Editing an antibody Fv against a Burkholderia VRR-NUC domain protein

The binder, an antibody Fv, covers two helices and the C-terminal tail of a VRR-NUC domain-containing protein from Burkholderia. This surface mixes charged side chains with hydrophobic ones. All structures and binding outcomes here are computed, and none has been tested by experiment.

Target sequence: MKKLSTLEHEIEDRLVLGLARAGHLCLKFISPGFPGVPDRIVLTADGRVFFIECKAPNMPLRRTQPAVLGLLRKMGHRVEVIDTFAQVEQILAEVCA

Starting binder: VH: EVQLVQSGAEVKKPGASVKVSCKASGYTSRIPYPHWVRQAPGQGLEWMGRINIKNGKTNYAQKFQGRVTMTRDTSISTAYMELSRLRSDDTAVYYCARAMMLYWGQGTLVTVSS VL: QSVLTQPPSVSEAPRQRVTISCSGSSSNSNGDNVHWYQQLPGKAPKLLIYYEDFRPAGVSDRFSGSKSGTSASLAISGLQSEDEADYYCAATDLIRKTTVFGGGTKLTVL

Here is the predicted structure of the unmutated complex.
Amino acid sequence: MKKLSTLEHEIEDRLVLGLARAGHLCLKFISPGFPGVPDRIVLTADGRVFFIECKAPNMPLRRTQPAVLGLLRKMGHRVEVIDTFAQVEQILAEVCA
Amino acid sequence: EVQLVQSGAEVKKPGASVKVSCKASGYTSRIPYPHWVRQAPGQGLEWMGRINIKNGKTNYAQKFQGRVTMTRDTSISTAYMELSRLRSDDTAVYYCARAMMLYWGQGTLVTVSS
Amino acid sequence: QSVLTQPPSVSEAPRQRVTISCSGSSSNSNGDNVHWYQQLPGKAPKLLIYYEDFRPAGVSDRFSGSKSGTSASLAISGLQSEDEADYYCAATDLIRKTTVFGGGTKLTVL
Repeated sequence: MKKLSTLEHEIEDRLVLGLARAGHLCLKFISPGFPGVPDRIVLTADGRVFFIECKAPNMPLRRTQPAVLGLLRKMGHRVEVIDTFAQVEQILAEVCA
Repeated sequence: EVQLVQSGAEVKKPGASVKVSCKASGYTSRIPYPHWVRQAPGQGLEWMGRINIKNGKTNYAQKFQGRVTMTRDTSISTAYMELSRLRSDDTAVYYCARAMMLYWGQGTLVTVSS
Repeated sequence: QSVLTQPPSVSEAPRQRVTISCSGSSSNSNGDNVHWYQQLPGKAPKLLIYYEDFRPAGVSDRFSGSKSGTSASLAISGLQSEDEADYYCAATDLIRKTTVFGGGTKLTVL
């Protein structure tokens, strides 16, 4: 069985590669001075924007992440927390051409 | 689970039009592109076009440009494909599909005969 | 107007491996957005492989996709009688937002 850190990396790599193949941008999202933002911002070719945090299966969010993800959702932004390849498949299905 | 249910079989005369419906159930609010694909008896799959549910914009295969119209009614989760000026070689099973064509309807047989 | 070329038929013995090729002859056939579908007699098509080599949940790992230069391939290992079907590749032009299917390949398991 693979280590959890390796599996998280593979899930994120599949997401990034699949979104790129579908013609979208899946960018690393960084906010210096504001910790807890999601790992990824997705910009689709048809103008949708949403956020994704990739985790190893059953791994908890970091200390500040639950509050920041909650704030983003309360503001009306779509935020997904994913830890399986099936969830990657669902996201790719939602944004395919 | 997402399901796509299409309208029933149709028999049409040459020169008529047909409008096939495809109703989605389950979670589909984030899946924007119904596609239409047909298959004549004993033949391969032929992509006809797609529609963006959110804004109604369409992309058609060149072969069908001018004869096909794809529309949607988001209030009832239904996509439509209308093909006009039918001829006998339009006899086929017409499929709707979504999400990289992961989800397929059951198909609608349209028979065009005199 | 793109054309995807597949062999019309392939055959192979049970428990063996077969490959089905898909090659393009136009601008939207570069292989990067190739999907593969299985169609059993009388059934709607079923997605086997998307975006060259991703396998949907529930599809056996006997099915795999690959890219070689400008062509794509579907491989089926451990052939079984229920694999007898028509197989189609499809490619999407991301600029024109159109899709084309290959002509299909009939697989016979002898």

Binder residues carry the prefix VH or VL, and residues without a prefix belong to the target. Numbering is sequential along each chain and follows no antibody scheme. One target helix presents Arg14, Leu17, Gly18, Arg21 and Ala22, mainly to VL CDR-L2. The other presents Glu89, Leu92, Ala93 and Glu94 and leads into the tail, Cys96 and Ala97. Each variant is compared with the parent sequence, the best design up to that point.

Carrying VH p.His35Phe, p.Asn52His and p.Tyr103Phe, the binder is predicted to bind like the parent sequence. VH His35 hydrogen bonds to the backbone of Ala97, which phenylalanine cannot do, and VH Tyr103's faint contact with Gln90 also goes. VH His52 gains a hydrogen bond to Asp46, and VH Lys54 no longer sits near the like-charged Arg48. Gains and losses may cancel, and the parent sequence stays.

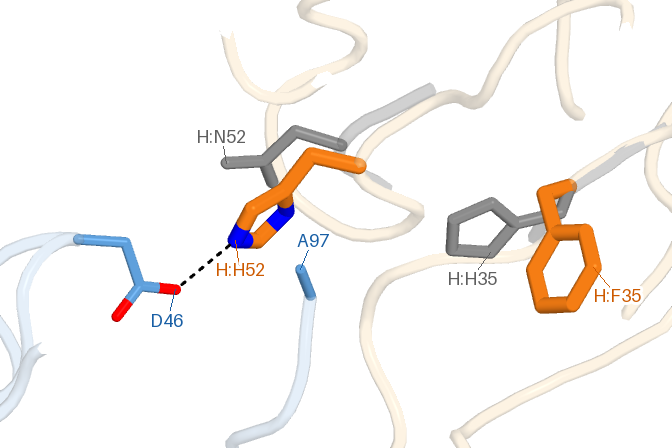
VH p.His35Phe and p.Asn52His with Asp46 and Ala97, showing old side chains in gray, new ones in orange and target residues in blue. Here and below, any dashes link polar atoms that lie close in one sampled model; the discussion ignores those that don't recur across predictions.

VH p.Lys54Asn with p.Met100Leu appears to have no effect on predicted binding. Asparagine in CDR-H2 removes the positive charge near Arg48. In CDR-H3, however, VH Met100 lies against Leu92, Ala93 and Cys96, whereas the shorter, branched leucine reaches only Cys96. Relief of repulsion may offset the poorer packing, and neither edit is kept.

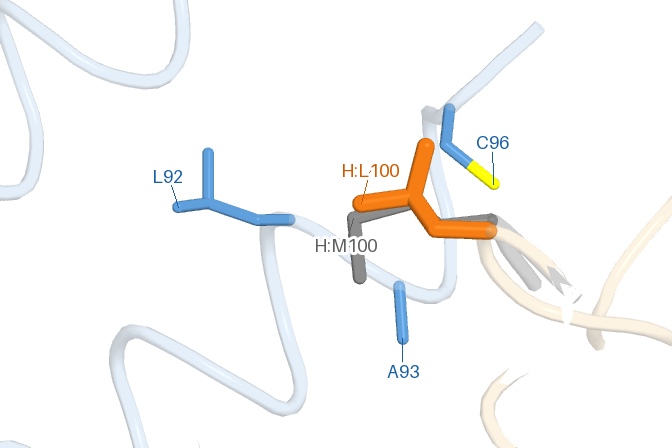
VH p.Met100Leu with Leu92, Ala93 and Cys96.

Modeling suggests that, upon VL p.Tyr50Ile and p.Phe54Tyr, the binder loses a great deal of affinity. The framework residue VL Tyr50 rests on Glu89, while VL Phe54 sits among Arg14, Leu17, Gly18 and Leu92, spanning both helices. The variant cannot be placed reliably, so its contacts are unknown. A hydroxyl may suit that largely nonpolar site poorly, though the loss of the VL Tyr50 ring could also matter.

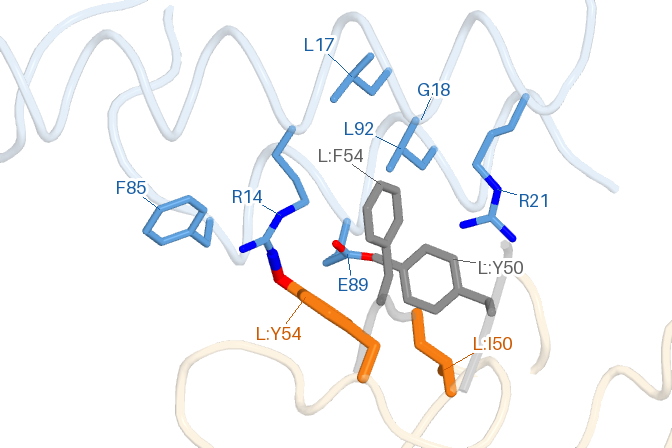
VL p.Phe54Tyr and p.Tyr50Ile with Arg14, Leu17, Gly18, Arg21, Phe85, Glu89 and Leu92.

In silico, the affinity of the variant with VH p.Arg30Val, VH p.Ile31Leu and VL p.Arg55Pro declines relative to the parent sequence. VH Arg30 forms salt bridges with Glu80 and Glu94, although it lies near the positive Arg78. VH Ile31 grazes Ala93 and Glu94, and VL Arg55 grazes Glu89. No dependable model of the complex emerges. Valine cannot form salt bridges and proline may distort CDR-L2, but these effects cannot be separated.

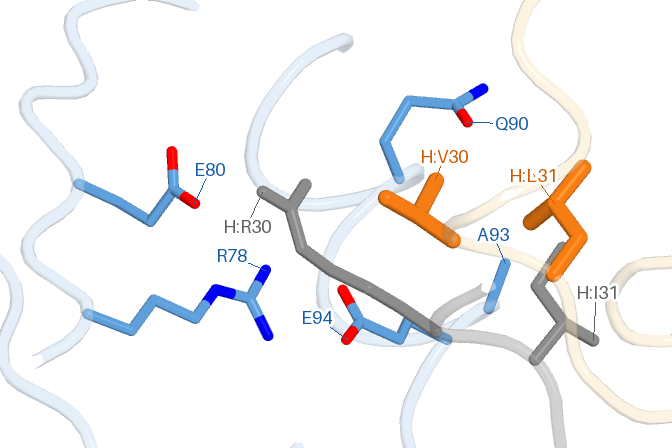
VH p.Arg30Val and p.Ile31Leu with Arg78, Glu80, Gln90, Ala93 and Glu94.

With VL p.Phe54Tyr and p.Pro56Tyr, the predicted hold on the target loosens sharply. VL Pro56 only brushes Glu89, but replacing it with a bulky residue could reshape the loop. The binding mode is again uncertain. Two large losses now share tyrosine at VL position 54, which suggests that the site between the helices does not accept the added hydroxyl.

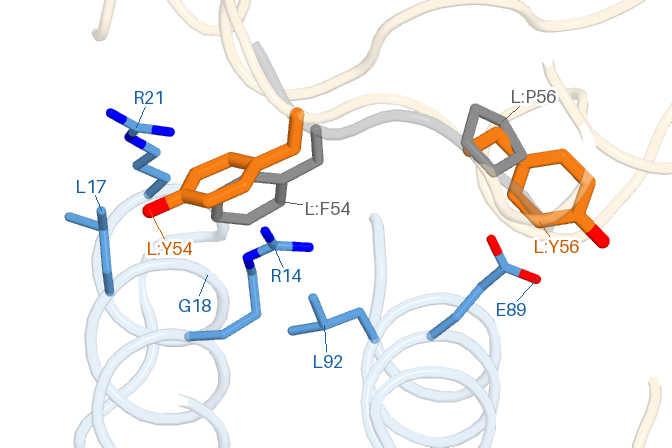
VL p.Phe54Tyr and p.Pro56Tyr, overlaid on the parent's pose, with Arg14, Leu17, Gly18, Arg21, Glu89 and Leu92.

Carrying VL p.Phe54Gln, p.Arg55Tyr and p.Pro56Tyr, the binder is expected to bind far worse than the parent sequence. A polar amide replaces the ring that covers Leu17 and Leu92, and two large aromatics replace residues at the edge of Glu89. The model settles on no clear placement. Lost hydrophobic packing is a plausible cause, as is a changed loop shape.

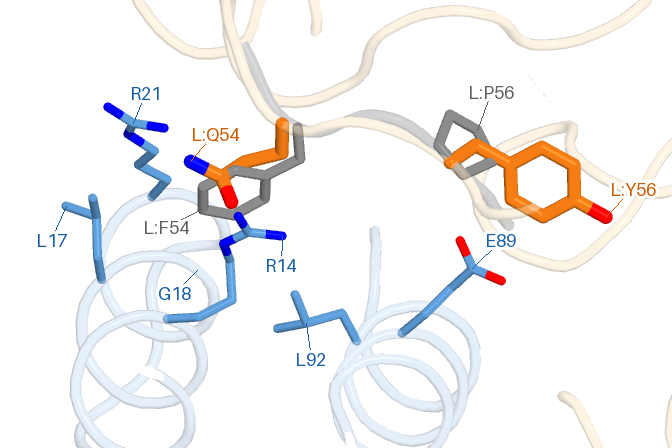
VL p.Phe54Gln and p.Pro56Tyr, overlaid on the parent's pose, with Arg14, Leu17, Gly18, Arg21, Glu89 and Leu92.

VH p.Arg30Leu with p.Tyr33Phe appears to leave predicted binding as it is. VH Leu30 makes no lasting contact, giving up both salt bridges but also the repulsion from Arg78. VH Phe33 keeps the tyrosine's contact with Ala97 and adds Cys96. The salt bridges thus seem dispensable here, perhaps because exposed ion pairs gain little over contact with water. The parent sequence is retained.

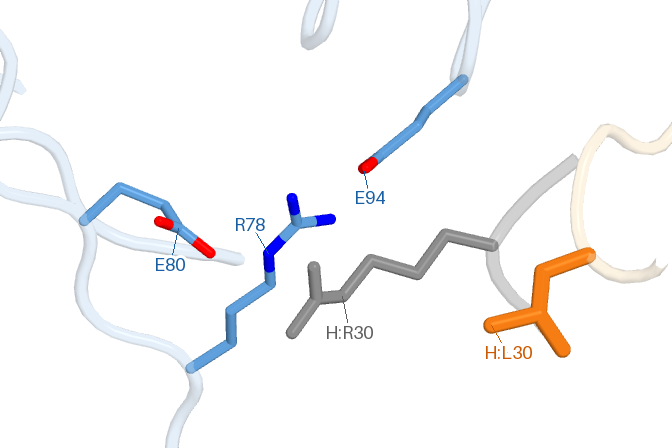
VH p.Arg30Leu with Arg78, Glu80 and Glu94.

Modeling suggests that, upon VH p.Arg30Lys and p.Tyr103Phe, the binder retains its affinity. Lysine preserves the charge but only skims Glu94, without arginine's salt bridges, and VH Phe103 loses the marginal contact with Gln90. Both positions look tolerant, but the edits offer no gain and are dropped.

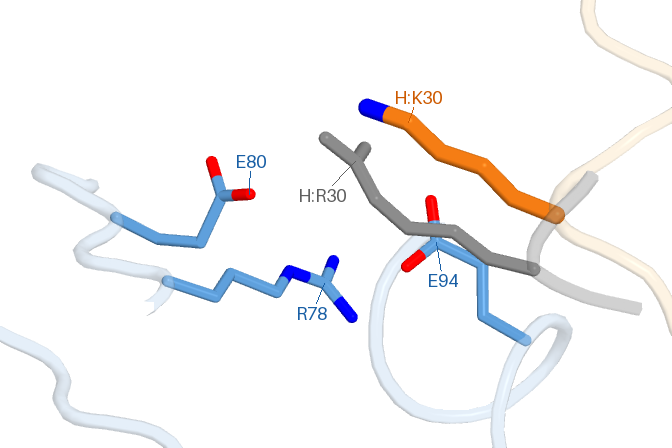
VH p.Arg30Lys with Arg78, Glu80 and Glu94.

In silico, the affinity of the VH p.Met100Phe and p.Leu102Met variant improves over the parent sequence. VH Phe100 meets the same Leu92, Ala93 and Cys96 as methionine, but with a broad, rigid ring that may cover this nonpolar patch better. VH Met102 reaches Glu89, where leucine had no stable contact. Either could contribute, and both enter the parent sequence.

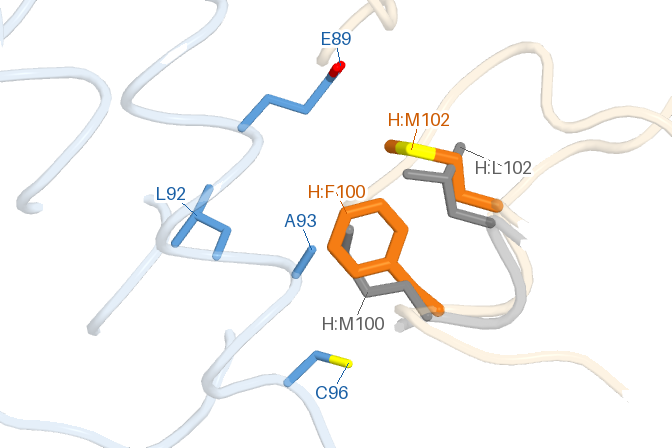
VH p.Met100Phe and p.Leu102Met with Glu89, Leu92, Ala93 and Cys96.

With VL p.Tyr51Leu and p.Phe54Asn, the modeled hold on the target becomes much looser. VL Tyr51 lies against Arg21, Ala22 and Leu92 and makes a backbone hydrogen bond to Arg21, beside the site filled by VL Phe54. The variant has no trustworthy bound structure. Removing both rings probably strips away much of the packing across the two helices.

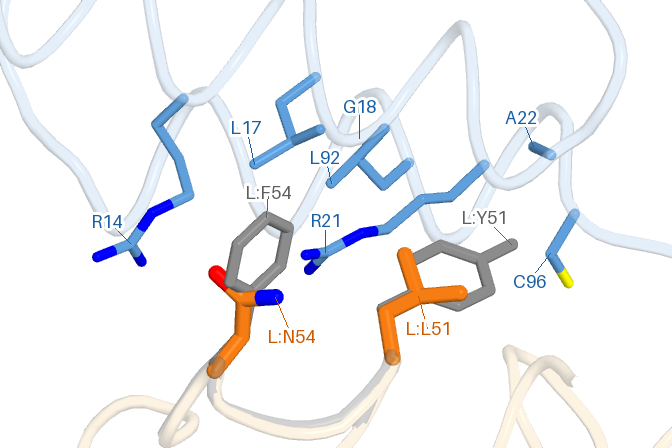
VL p.Tyr51Leu and p.Phe54Asn, overlaid on the parent's pose, with Arg14, Leu17, Gly18, Arg21, Ala22, Leu92 and Cys96.

Carrying VH p.Met102Leu, VL p.Asp32Met and VL p.Glu52Gln, the binder is predicted to bind better than the parent sequence. The restored VH Leu102 now keeps the Glu89 contact, so methionine is not required for it. VL Met32 loses aspartate's slight contact with Arg21, and VL Gln52 trades a salt bridge to Arg21 for a light touch. Elsewhere, VH Arg50 gains a hydrogen bond to the Ala97 backbone. These contacts do not fully explain the gain, although Arg21, already paired with VL Asp53, may not need more acidic neighbors. All three edits are carried forward.

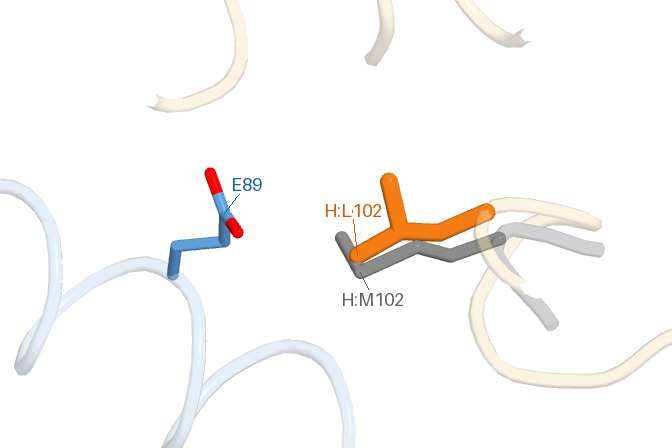
VH p.Met102Leu with Glu89.

VH p.Tyr33Leu with VL p.Tyr50Leu and p.Phe54Asp appears to impair predicted binding severely. Three rings are removed: one on Cys96 and Ala97, one on Glu89, and one between the helices. The new contacts cannot be assigned with confidence. Aspartate might seem suited to the nearby Arg14 and Arg21, but burying its charge against Leu17 and Leu92 is probably costly.

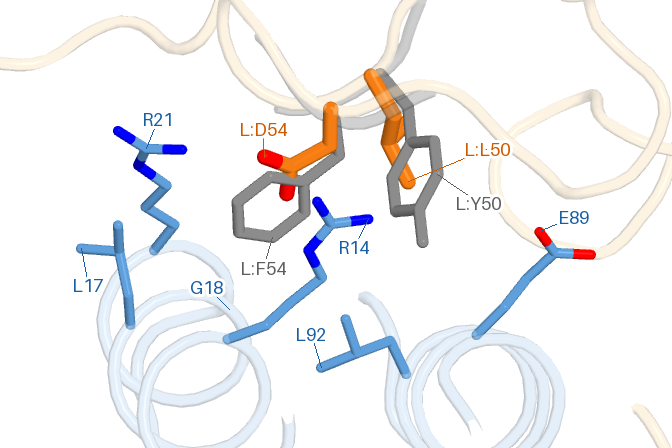
VL p.Phe54Asp and p.Tyr50Leu, overlaid on the parent's pose, with Arg14, Leu17, Gly18, Arg21, Glu89 and Leu92.

Modeling suggests that, upon VH p.Tyr103Phe and VL p.Asp53Tyr, the binder loses much of its affinity. VH Tyr103 has little contact beyond a brush with Gln90, whereas VL Asp53 supplies the remaining salt bridge to Arg21. The complex is not reliably modeled. Because the VH edit appeared in two neutral variants, suspicion falls on VL Tyr53, through lost charge, added bulk or both.

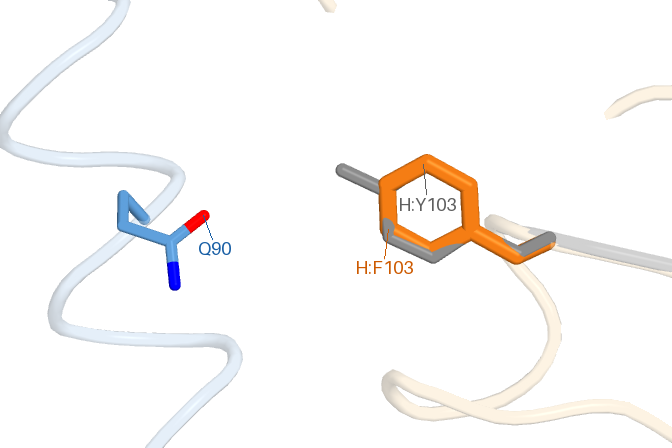
VH p.Tyr103Phe, overlaid on the parent's pose, with Gln90.

In silico, the variant with VH p.Tyr33Ile and VL p.Pro56Ala surpasses the parent sequence in affinity. VH Ile33 keeps the contact with Ala97 but not Cys96, and nearby VH Ile31 now packs against Glu94. VL Ala56 skims Glu89 just as proline did. The smaller side chain may let CDR-H1 settle closer, or alanine may relax CDR-L2. Both edits join the parent sequence.

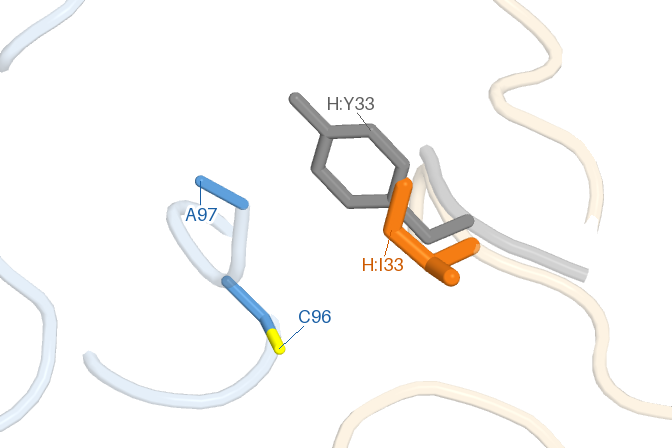
VH p.Tyr33Ile with Cys96 and Ala97.

With VH p.Arg30Lys, VH p.Arg50Lys and VL p.Phe54Ser, the computed hold on the target loosens. VH Lys30 loses the Glu94 salt bridge, while VH Lys50 preserves the hydrogen bond to Ala97. VL Ser54 touches only Arg14, abandoning Leu17, Gly18, Arg21 and Leu92. Since VH Lys30 was tolerated earlier, the vacated hydrophobic site is the likeliest cause.

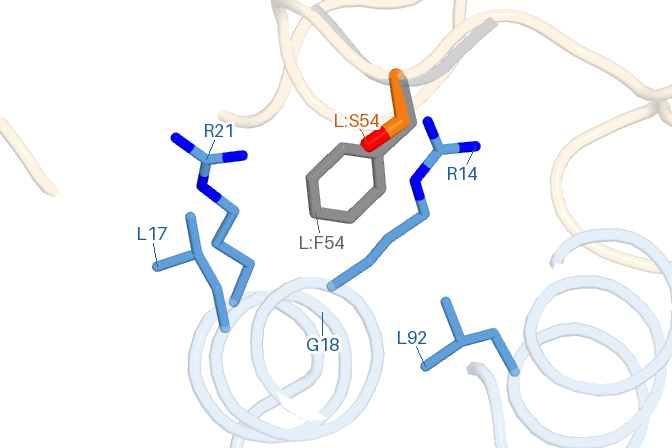
VL p.Phe54Ser with Arg14, Leu17, Gly18, Arg21 and Leu92.

Carrying VH p.Ala99Gly and VL p.Asn28Asp, the binder is expected to bind like the parent sequence. Without its methyl group, VH position 99 exchanges packing on Ala93 for faint contacts with Ala93 and Cys96. VL position 28 stays off the target. VH Ile33 loses Ala97 and VH Arg30 approaches Arg78, apparently at little cost. Neither edit is adopted.

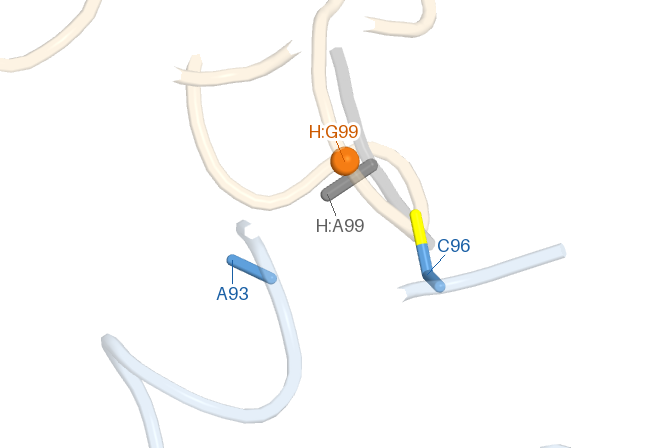
VH p.Ala99Gly with Ala93 and Cys96.

The combination of VH p.Thr28Ala, p.Ile53Thr and p.Ala99Gly appears to make no difference to predicted binding. VH positions 28 and 53 have no persistent target contact before or after, and VH Gly99 again only skims Ala93 and Cys96. VH Tyr27 loses its hydrogen bond to the Gln90 backbone and its packing on Glu94, and VH Ile33 loses Ala97. This edge of the interface seems forgiving, and the parent sequence stands.

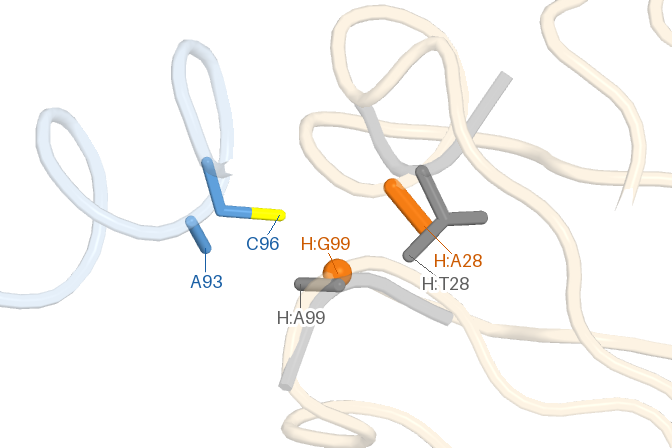
VH p.Ala99Gly and p.Thr28Ala, with the target's Ala93 and Cys96.

Modeling suggests that, upon VH p.Tyr27Phe and VL p.Phe54Gln, the binder's affinity falls steeply. VH Phe27 lacks the hydroxyl for bonding to Gln90 and lies against Gln90 and Ala93 instead of Gln90 and Glu94. VL Gln54 hydrogen bonds to Arg14 and rests against it, but leaves Leu17, Gly18, Arg21 and Leu92. VH Ile31, VH Ile33 and VL Tyr50 also lose their packing. The preceding variant tolerated losing the Gln90 bond, so the probable lesson is that a new hydrogen bond cannot replace the VL Phe54 ring.

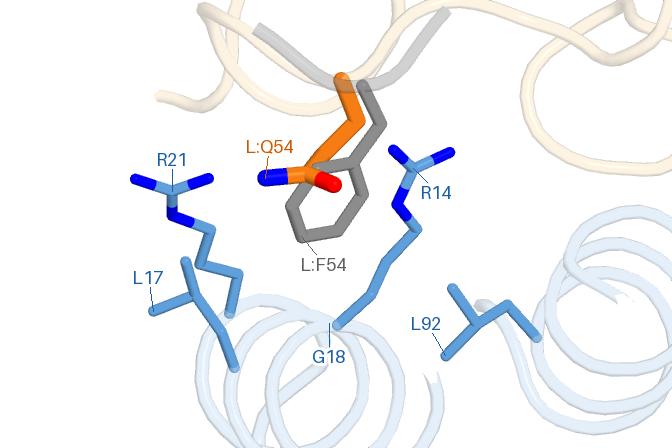
VL p.Phe54Gln with Arg14, Leu17, Gly18, Arg21 and Leu92.

The best design overall carries VH p.Tyr33Ile and p.Met100Phe with VL p.Asp32Met, p.Glu52Gln and p.Pro56Ala. Its interface is modeled with confidence, and it is predicted to bind far better than the starting binder.

Final binder: VH: EVQLVQSGAEVKKPGASVKVSCKASGYTSRIPIPHWVRQAPGQGLEWMGRINIKNGKTNYAQKFQGRVTMTRDTSISTAYMELSRLRSDDTAVYYCARAFMLYWGQGTLVTVSS VL: QSVLTQPPSVSEAPRQRVTISCSGSSSNSNGMNVHWYQQLPGKAPKLLIYYQDFRAAGVSDRFSGSKSGTSASLAISGLQSEDEADYYCAATDLIRKTTVFGGGTKLTVL

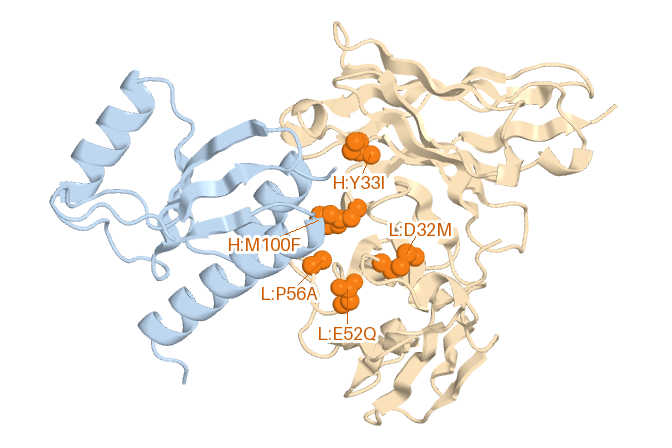
The whole final complex, with the target in pale blue, the binder in pale orange and side chains that differ from the start as orange spheres.

The predictions favor hydrophobic coverage of the two helices, above all by phenylalanine at VL position 54, against Arg14, Leu17, Gly18, Arg21 and Leu92. Every variant with tyrosine, glutamine, asparagine, aspartate or serine there fares worse, although each also carries other edits. The best design supports this ring with VL Tyr51 on Arg21, Ala22 and Leu92, VH Phe100 on Leu92 and Ala93, and VL Tyr50 and VH Leu102 on Glu89. At the tail, it places a compact hydrophobic residue, VH Ile33, against Ala97, and a hydrogen bond donor, VH Arg50, at that residue's backbone.

Charge pairing is favored selectively. VL Asp53 is worth keeping opposite Arg21, whereas VL positions 32 and 52 can be neutral and the VH Arg30 salt bridges seem optional. The predictions advise against polar or charged groups at VL position 54 and, less certainly, against removing the rings at VL positions 50 and 51, placing proline at VL position 55, or putting bulky aromatics at VL positions 53, 55 and 56.